# Notebook: a nanobody against a Kouleothrix cytoplasmic protein

The surface covered by the binder combined helix faces, a strand edge and nearby loops. Greasy patches lay beside acidic and basic side chains, so both shape and charge mattered. The target was a cytoplasmic protein from Kouleothrix sp., and the sequence used may be only one of its domains. The binder was a nanobody, which reached the target mostly through its long third loop, CDR3, helped by CDR1 and CDR2.

Target sequence: MAYTDDQRQRIAAWIEQKVPRLTAEGCPLCTHASAGYGVERVVVPNLDVPLLAVACRNCGYVMLFNEQAVLGVTT

Starting binder sequence: QVQLVESGGGLVQAGGSLKVSCAASGRDASKLVTAWFRQAPGKEREFVSGILRDGGTEYADSVKGRFTISRDNTKNTVSLQMDSLKPEDTAVYYCAAATILIDSDSWSIAFRYWGQGTQVTVSS

Computed backbone of the complex, before any changes:
């Protein structure tokens, strides 16, 4: 399920505010700053909250966040 | 938190040159992905050129070989040198910036920060 343009902008804003090391230093694993990140909603059976996956496009390292913490409660 | 101000637009004859500049504040330009977009009346905004944090550059096919993007970290500016200008280059030129690229298959969607634009008019 793809995020909307507005949701992608809100994810970027959240990372700027809460994870500034990611914007300053690039990917935590490969340190590449320019490749960008894919974003995807991940729903795990029996987990009460959806996850936000942020995947480095250079090395494939995936960071998982609580989606509600990033985007707020969604329906 | 990041402000962008364009300058250097104006009227120039076909075949002429013009330099537009984008002054950034609130963050070092070396920590931004910066791009120039343009929009002519009645057309969609289109990507012109971009510069990545590592200095890598990209150009739209229509401007390749004529336009040069550069970044001056001392002045905290990104500039677009436009040579061999054509009437079809007439547009409002926008500076855009991002701190992180999220789903960057489209340059225009990836950018959170935008300037107000500067008019470039190329007369024949």
């Amino acid at each position: 399920m793809a995020y909307t343009d507005d949701q992608r902008q809100r994810i970027a804003a959240w990372i700027e505010q809460k994870v500034p090391r990611l914007t300053a230093e690039g990917c935590p694993l490969c340190t590449h700053a320019s490749a960008g990140y894919g974003v995807e909603r991940v729903v795990v059976p029996n987990l009460d909250v959806p996850l936000l996956a942020v995947a480095c496009r250079n090395c494939g390292y995936v960071m998982l966040f609580n989606e509600q913490a990033v985007l707020g409660v969604t329906t | 938190q990041v402000q962008l101000v364009e300058s250097g637009g104006g009227l120039v004859q076909a075949g002429g040159s013009l330099k537009v500049s984008c002054a950034a504040s609130g963050r070092d330009a070396s920590k931004l992905v910066t791009a120039w977009f343009r929009q002519a009346p009645g057309k969609e905004r289109e990507f012109v050129s971009g510069i990545l944090r590592d200095g890598g550059t990209e150009y739209a096919d229509s401007v390749k070989g004529r336009f040069t993007i550069s970044r001056d970290n001392t002045k905290n500016t990104v500039s677009l040198q436009m040579d061999s200008l054509k009437p079809e280059d007439t547009a409002v030129y926008y500076c855009a910036a991002a701190t992180i690229l999220i789903d960057s298959d489209s340059w225009s969607i990836a950018f959170r920060y935008w300037g107000q634009g500067t008019q470039v008019t190329v007369s024949s």

Residues were numbered sequentially along each chain, not by an antibody scheme. All structures here were modelled, and every shift in binding was a computer's estimate from those models, not a measurement.

## Asp54Met with Tyr113Phe

Two replacements were made together. Binder Asp54, in CDR2, lay against target Ser34. Binder Tyr113, in CDR3, hydrogen-bonded to target Glu16 and rested on it.

With both changes, the binder was predicted to form its complex less readily than the best design so far, which was kept. Met54 still touched Ser34, but Phe113 lost the hydrogen bond and nearly all contact with Glu16. Phenylalanine has no hydroxyl, which probably contributed, though the pair was not separated.

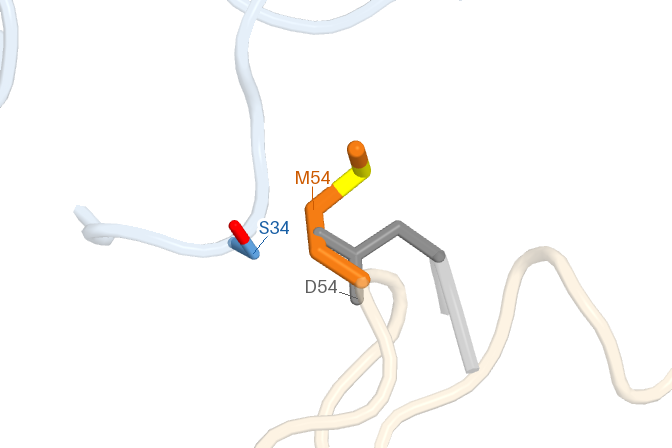
Close-up of Asp54Met near target Ser34, with the old side chain in gray, the new one in orange and the target residue in blue. Only one of the repeated predictions is pictured each time, with dashes for its possible hydrogen bonds; the text follows the consensus of the predictions, so the two can differ.

## Ile102Thr

Binder Ile102, in CDR3, sat against target Arg8, Ala12 and Val39, a largely greasy pocket.

Predicted binding by the Ile102Thr mutant trailed far behind that of the best design so far, and the isoleucine stayed. The model gave no reliable placement for the mutant, so no new contacts could be read. Threonine is smaller and more polar, and probably filled the greasy site less well.

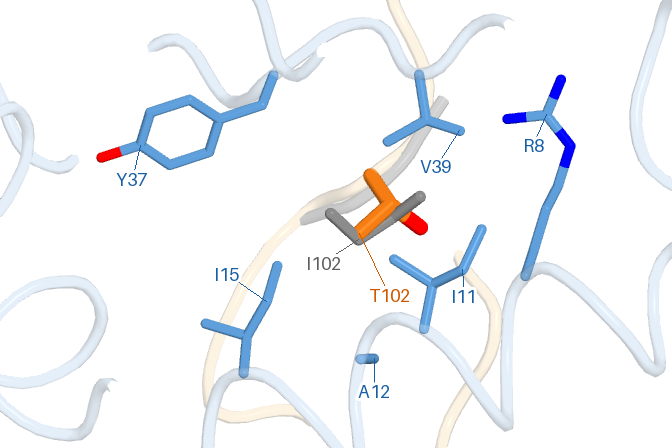
Close-up of Ile102Thr with target Arg8, Ile11, Ala12, Ile15, Tyr37 and Val39.

## Asp54Asn with Arg112Phe

Binder Asp54 again lay against target Ser34. Binder Arg112, in CDR3, touched target Ala12 and Ala13 and formed a salt bridge with target Glu16.

Entry: Asp54Asn with Arg112Phe, binder against the target, a large predicted regression from the best design so far, which did not change. The interface was not modelled with confidence. Phenylalanine carries no charge to pair with Glu16, a likely handicap, but the share due to Asn54 was unknown.

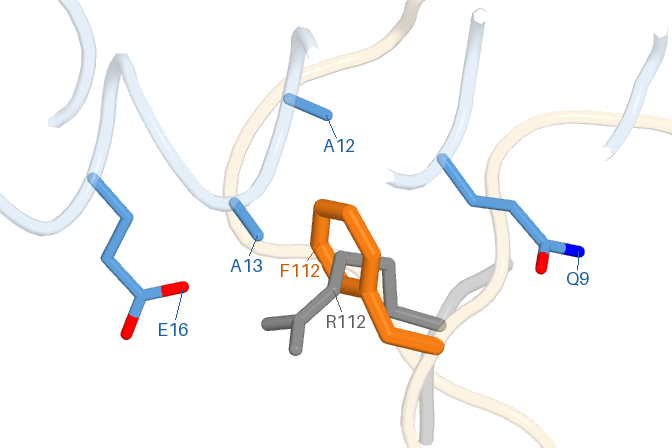
Close-up of Arg112Phe with target Gln9, Ala12, Ala13 and Glu16.

## Leu101Ile

Binder Leu101, in CDR3, paired backbone to backbone with target Tyr37.

Next to the best design so far, the Leu101Ile mutant was predicted to bind the target about equally well, and it was not carried forward. The pairing with Tyr37 remained, and Ile101 also touched target Gly36. The two side chains are alike in size and greasiness, which probably explains the small effect.

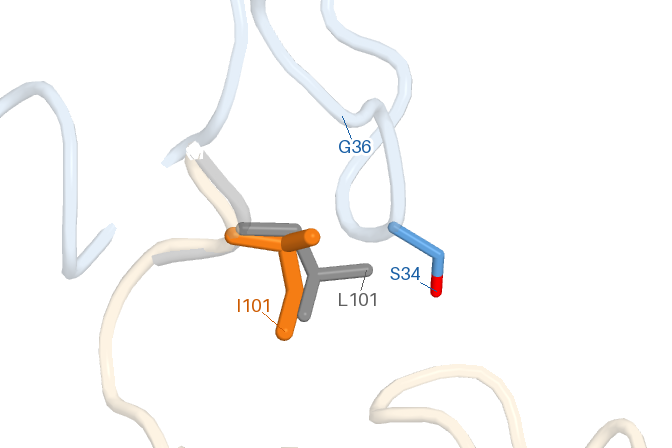
Close-up of Leu101Ile with target Ser34 and Gly36.

## Ile102Gln with Ala110Gln

Binder Ile102 held the same greasy contacts with target Arg8, Ala12 and Val39. Its CDR3 neighbor Ala110 made only slight contact with target Gln9.

Given both replacements, the mutant was expected to fall far short of the best design so far, which was retained. No trustworthy pose emerged. Glutamine's polar end probably suited the greasy site at 102 poorly, although the effect of Gln110 was not isolated.

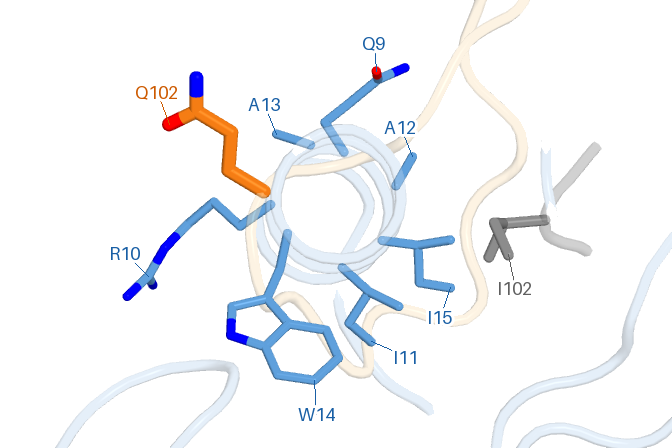
Close-up of Ile102Gln, laid onto the earlier design's pose, with target Gln9, Arg10, Ile11, Ala12, Ala13, Trp14 and Ile15.

## Ile102Arg

The same binder isoleucine, touching target Arg8, Ala12 and Val39, was replaced by a long, positively charged residue.

Seemingly, the Ile102Arg mutant's predicted affinity for the target was much lower than that of the best design so far, and the replacement was dropped. Again the model settled on no dependable interface. A positive charge beside target Arg8 and greasy neighbors was probably unfavorable.

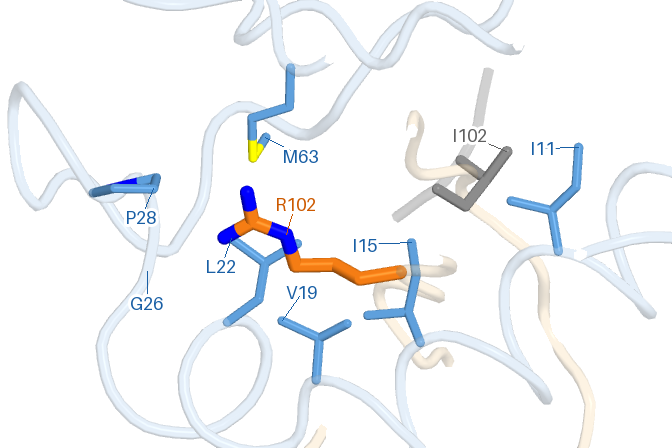
Close-up of Ile102Arg, laid onto the earlier design's pose, with target Ile11, Ile15, Val19, Leu22, Gly26, Pro28 and Met63.

## Arg53Glu with Tyr113Thr

Binder Arg53, in CDR2, hydrogen-bonded to the backbone of target Thr23 and Ala24 and lay against target Ala33. Binder Tyr113 hydrogen-bonded to target Glu16 and rested on it.

With these two replacements, the complex was predicted to form far less readily, and neither was kept. The new contacts could not be read with confidence. One reversed a charge and the other removed an aromatic ring; either may have hurt, and the result could not be divided between them.

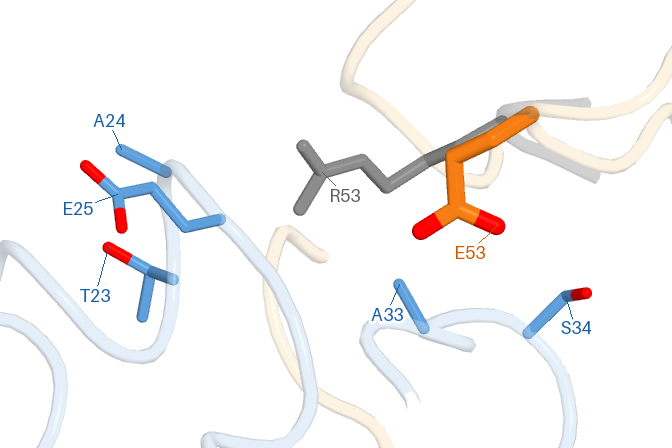
Close-up of Arg53Glu with target Thr23, Ala24, Glu25, Ala33 and Ser34.

## Leu101Tyr

Binder Leu101, still paired through its backbone with target Tyr37, was replaced by a larger aromatic residue.

Predicted binding by the Leu101Tyr mutant trailed that of the best design so far, so leucine remained. The backbone pairing survived and Tyr101 gained contact with target Gly36. These contacts did not explain the loss; the added bulk was one possible cause.

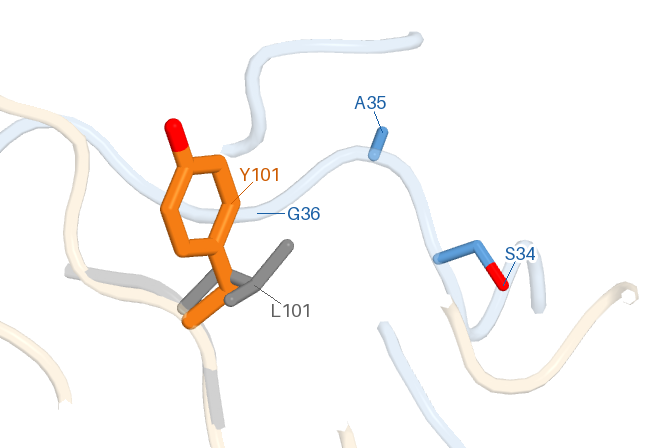
Close-up of Leu101Tyr with target Ser34, Ala35 and Gly36.

## Tyr113His

Binder Tyr113 both hydrogen-bonded to target Glu16 and rested against it.

Entry: Tyr113His, binder against the target, with almost no predicted change from the best design so far, which kept its tyrosine. His113 retained the hydrogen bond but lost the broader contact. Keeping a polar ring able to bond with Glu16 probably preserved most of the interaction.

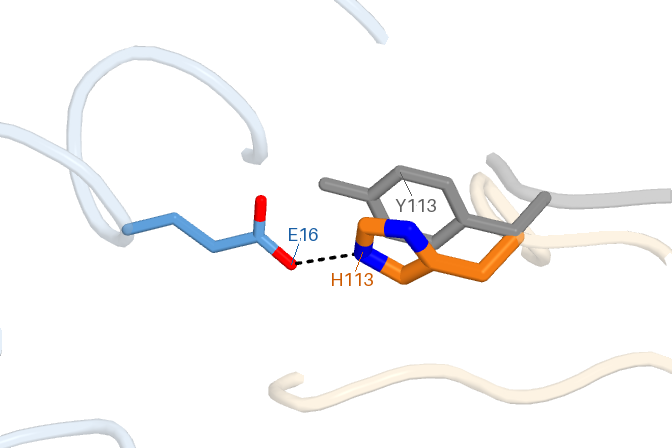
Close-up of Tyr113His with target Glu16.

## Ile100Leu with Leu101Ser

Binder Ile100, in CDR3, reached target Ala12, Ile15, Leu22, Thr23 and Tyr37. Beside it, binder Leu101 paired through its backbone with Tyr37.

Next to the best design so far, this double mutant was predicted to bind the target much worse, and both original residues stayed. No firm pose was available. Serine is smaller and more polar than leucine, a plausible cause, but the part played by Leu100 was untested.

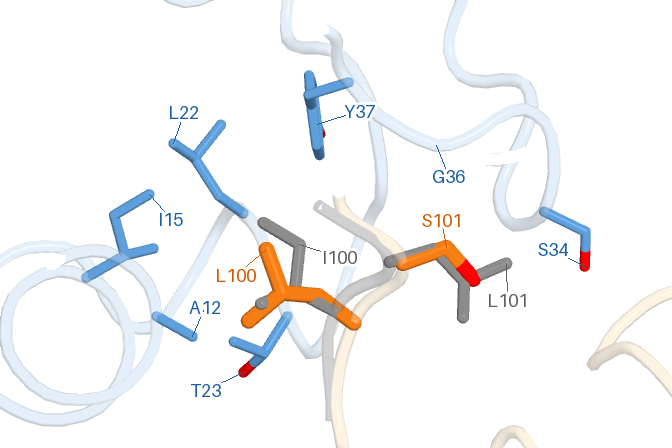
Close-up of Ile100Leu and Leu101Ser with target Ala12, Ile15, Leu22, Thr23, Ser34, Gly36 and Tyr37.

## Thr99Lys with Arg112Asn

Binder Thr99, in CDR3, hydrogen-bonded to target Glu16 and touched Glu16 and Thr23. Binder Arg112 formed a salt bridge with Glu16 and lay against target Ala12 and Ala13.

Given both replacements, the mutant was expected to fall short of the best design so far, which was unchanged. Lys99 kept its touching contacts but not the hydrogen bond, while Asn112 lost the salt bridge and most of its contact. Asparagine's lack of charge probably mattered, though Lys99 may have contributed.

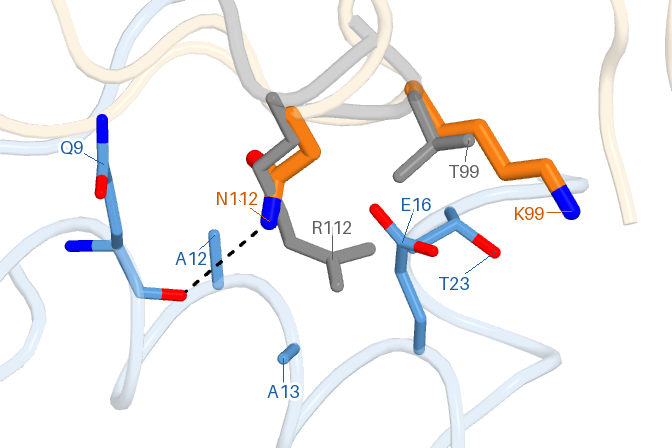
Close-up of Arg112Asn and Thr99Lys with target Gln9, Ala12, Ala13, Glu16 and Thr23.

## Asp105Glu

Binder Asp105, in CDR3, formed a salt bridge with target Arg57.

Seemingly, the Asp105Glu mutant's predicted affinity for the target was about the same as that of the best design so far, and aspartate was retained. Glu105 had no lasting contact with the target, even though the negative charge was preserved. Perhaps the original salt bridge added little; binder Asp103 also paired with Arg57 in the starting model.

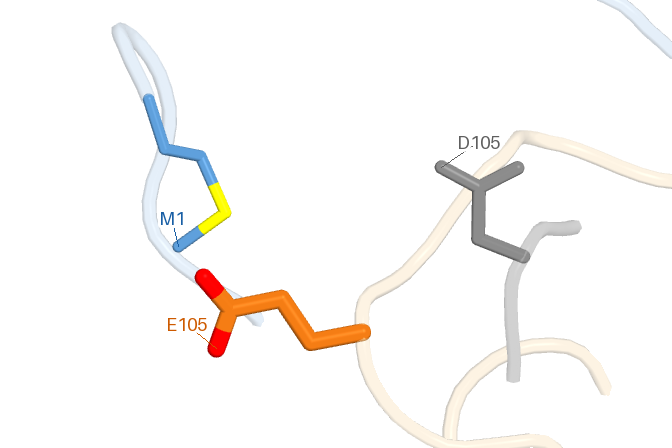
Close-up of Asp105Glu, with the old binder laid onto the new pose, and target Met1.

## Ile109Phe with Phe111Trp

Binder Ile109, in CDR3, touched target Asp5 and hydrogen-bonded through its backbone to target Gln9. Nearby binder Phe111 made only slight contact with Gln9.

With both replacements, the binder was predicted to form its complex more readily than before, and the pair was carried forward. Phe109 lost its lasting contacts, while the backbone of Trp111 took up a hydrogen bond to Gln9. The contacts did not clearly explain the gain, nor show which replacement supplied it.

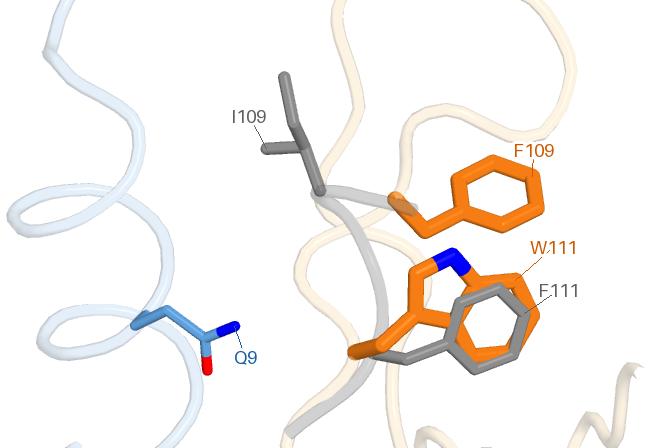
Close-up of Ile109Phe and Phe111Trp, with the old binder laid onto the new pose, and target Gln9.

## Phe109Pro with Trp111Met

The two new residues were replaced in turn. Binder Phe109 had no lasting target contact; the backbone of binder Trp111 hydrogen-bonded to target Gln9.

Predicted binding by this double mutant surpassed that of the best design so far, and both replacements were kept. Pro109 and Met111 each hydrogen-bonded to Gln9 through the backbone. Proline's rigidity may have helped hold the loop, but the two effects were not separated.

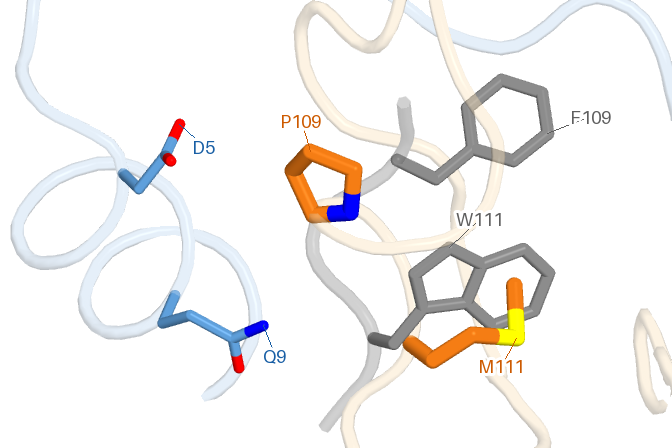
Close-up of Trp111Met and Phe109Pro with target Asp5 and Gln9.

## Arg27Trp with Leu101Trp

Binder Arg27, in CDR1, hydrogen-bonded to the backbone of target Thr23. Binder Leu101 paired through its backbone with target Tyr37.

Entry: Arg27Trp with Leu101Trp, binder against the target, a predicted regression from the best design so far, which went on without them. Trp27 touched Thr23 but lost the hydrogen bond; Trp101 kept its pairing and gained contact with target Gly36. Extra bulk or the lost polar contact may have been to blame.

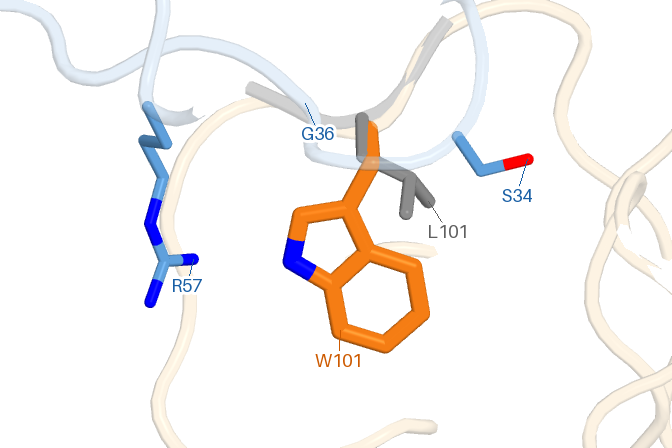
Close-up of Leu101Trp with target Ser34, Gly36 and Arg57.

## Arg53Phe

Binder Arg53, in CDR2, hydrogen-bonded to the backbone of target Thr23 and Ala24 and lay against target Ala33.

Next to the best design so far, the Arg53Phe mutant was predicted to bind the target better, and it became the new best. Phe53 gave up the hydrogen bonds and lay against Ala24 and Ala33. Its greasy ring probably suited these alanines, even though some nearby CDR1 and CDR2 hydrogen bonds also disappeared.

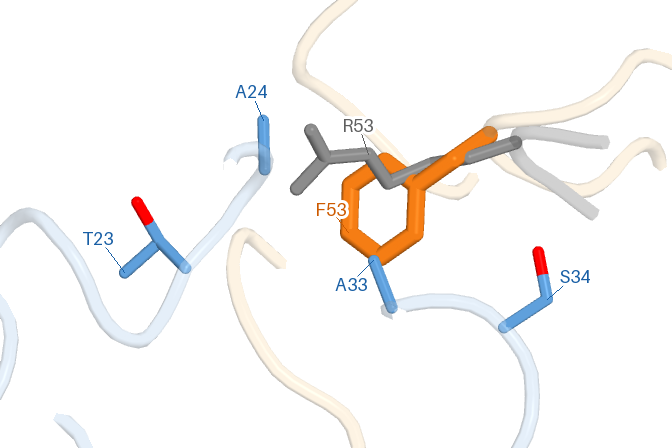
Close-up of Arg53Phe with target Thr23, Ala24, Ala33 and Ser34.

## The overall best design

The Arg53Phe mutant finished as the overall best, with a large predicted improvement over the start. It carried Arg53Phe, Ile109Pro and Phe111Met relative to the starting binder.

Final binder sequence: QVQLVESGGGLVQAGGSLKVSCAASGRDASKLVTAWFRQAPGKEREFVSGILFDGGTEYADSVKGRFTISRDNTKNTVSLQMDSLKPEDTAVYYCAAATILIDSDSWSPAMRYWGQGTQVTVSS

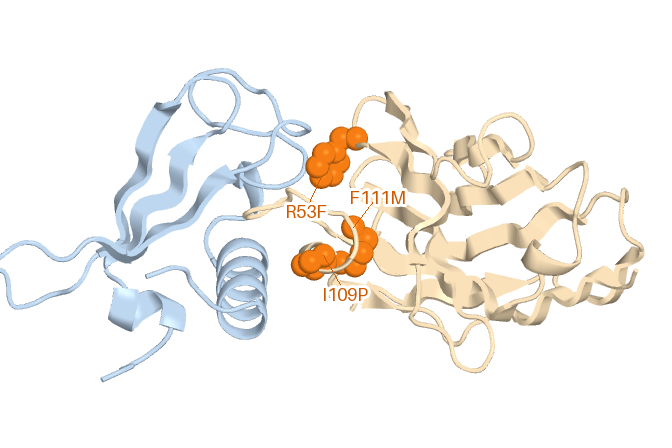
The whole final complex, with the target in pale blue, the binder in pale orange and the side chains that differ from the start as orange spheres.

## What this target wanted from a binder

The predictions favored a greasy CDR3 center. Isoleucine at binder position 102 suited target Ala12 and Val39; threonine, arginine and glutamine all fared far worse, the last alongside another replacement. At 101, leucine or isoleucine served about equally, while tyrosine was worse, and tryptophan and serine appeared only in losing pairs. Ile100 filled a neighboring greasy site, but was never tested alone.

Around target Glu16, the predictions favored a hydrogen-bonding ring at 113, either tyrosine or histidine. Positive Arg112 was also worth keeping, since both pairs that removed it lost ground, though neither isolated its role. Asp103 bridged to target Arg57 and was never replaced; Asp105 made a similar bridge, yet glutamate there cost little.

At 53, phenylalanine against target Ala24 and Ala33 was favored over arginine, and glutamate was best avoided, with the caution that it was tried only in a pair. Proline at 109 with methionine at 111 was the favored combination beside target Gln9, where the backbone made the hydrogen bonds. The main things to avoid were polar or charged side chains at 102 and large aromatic ones at 101.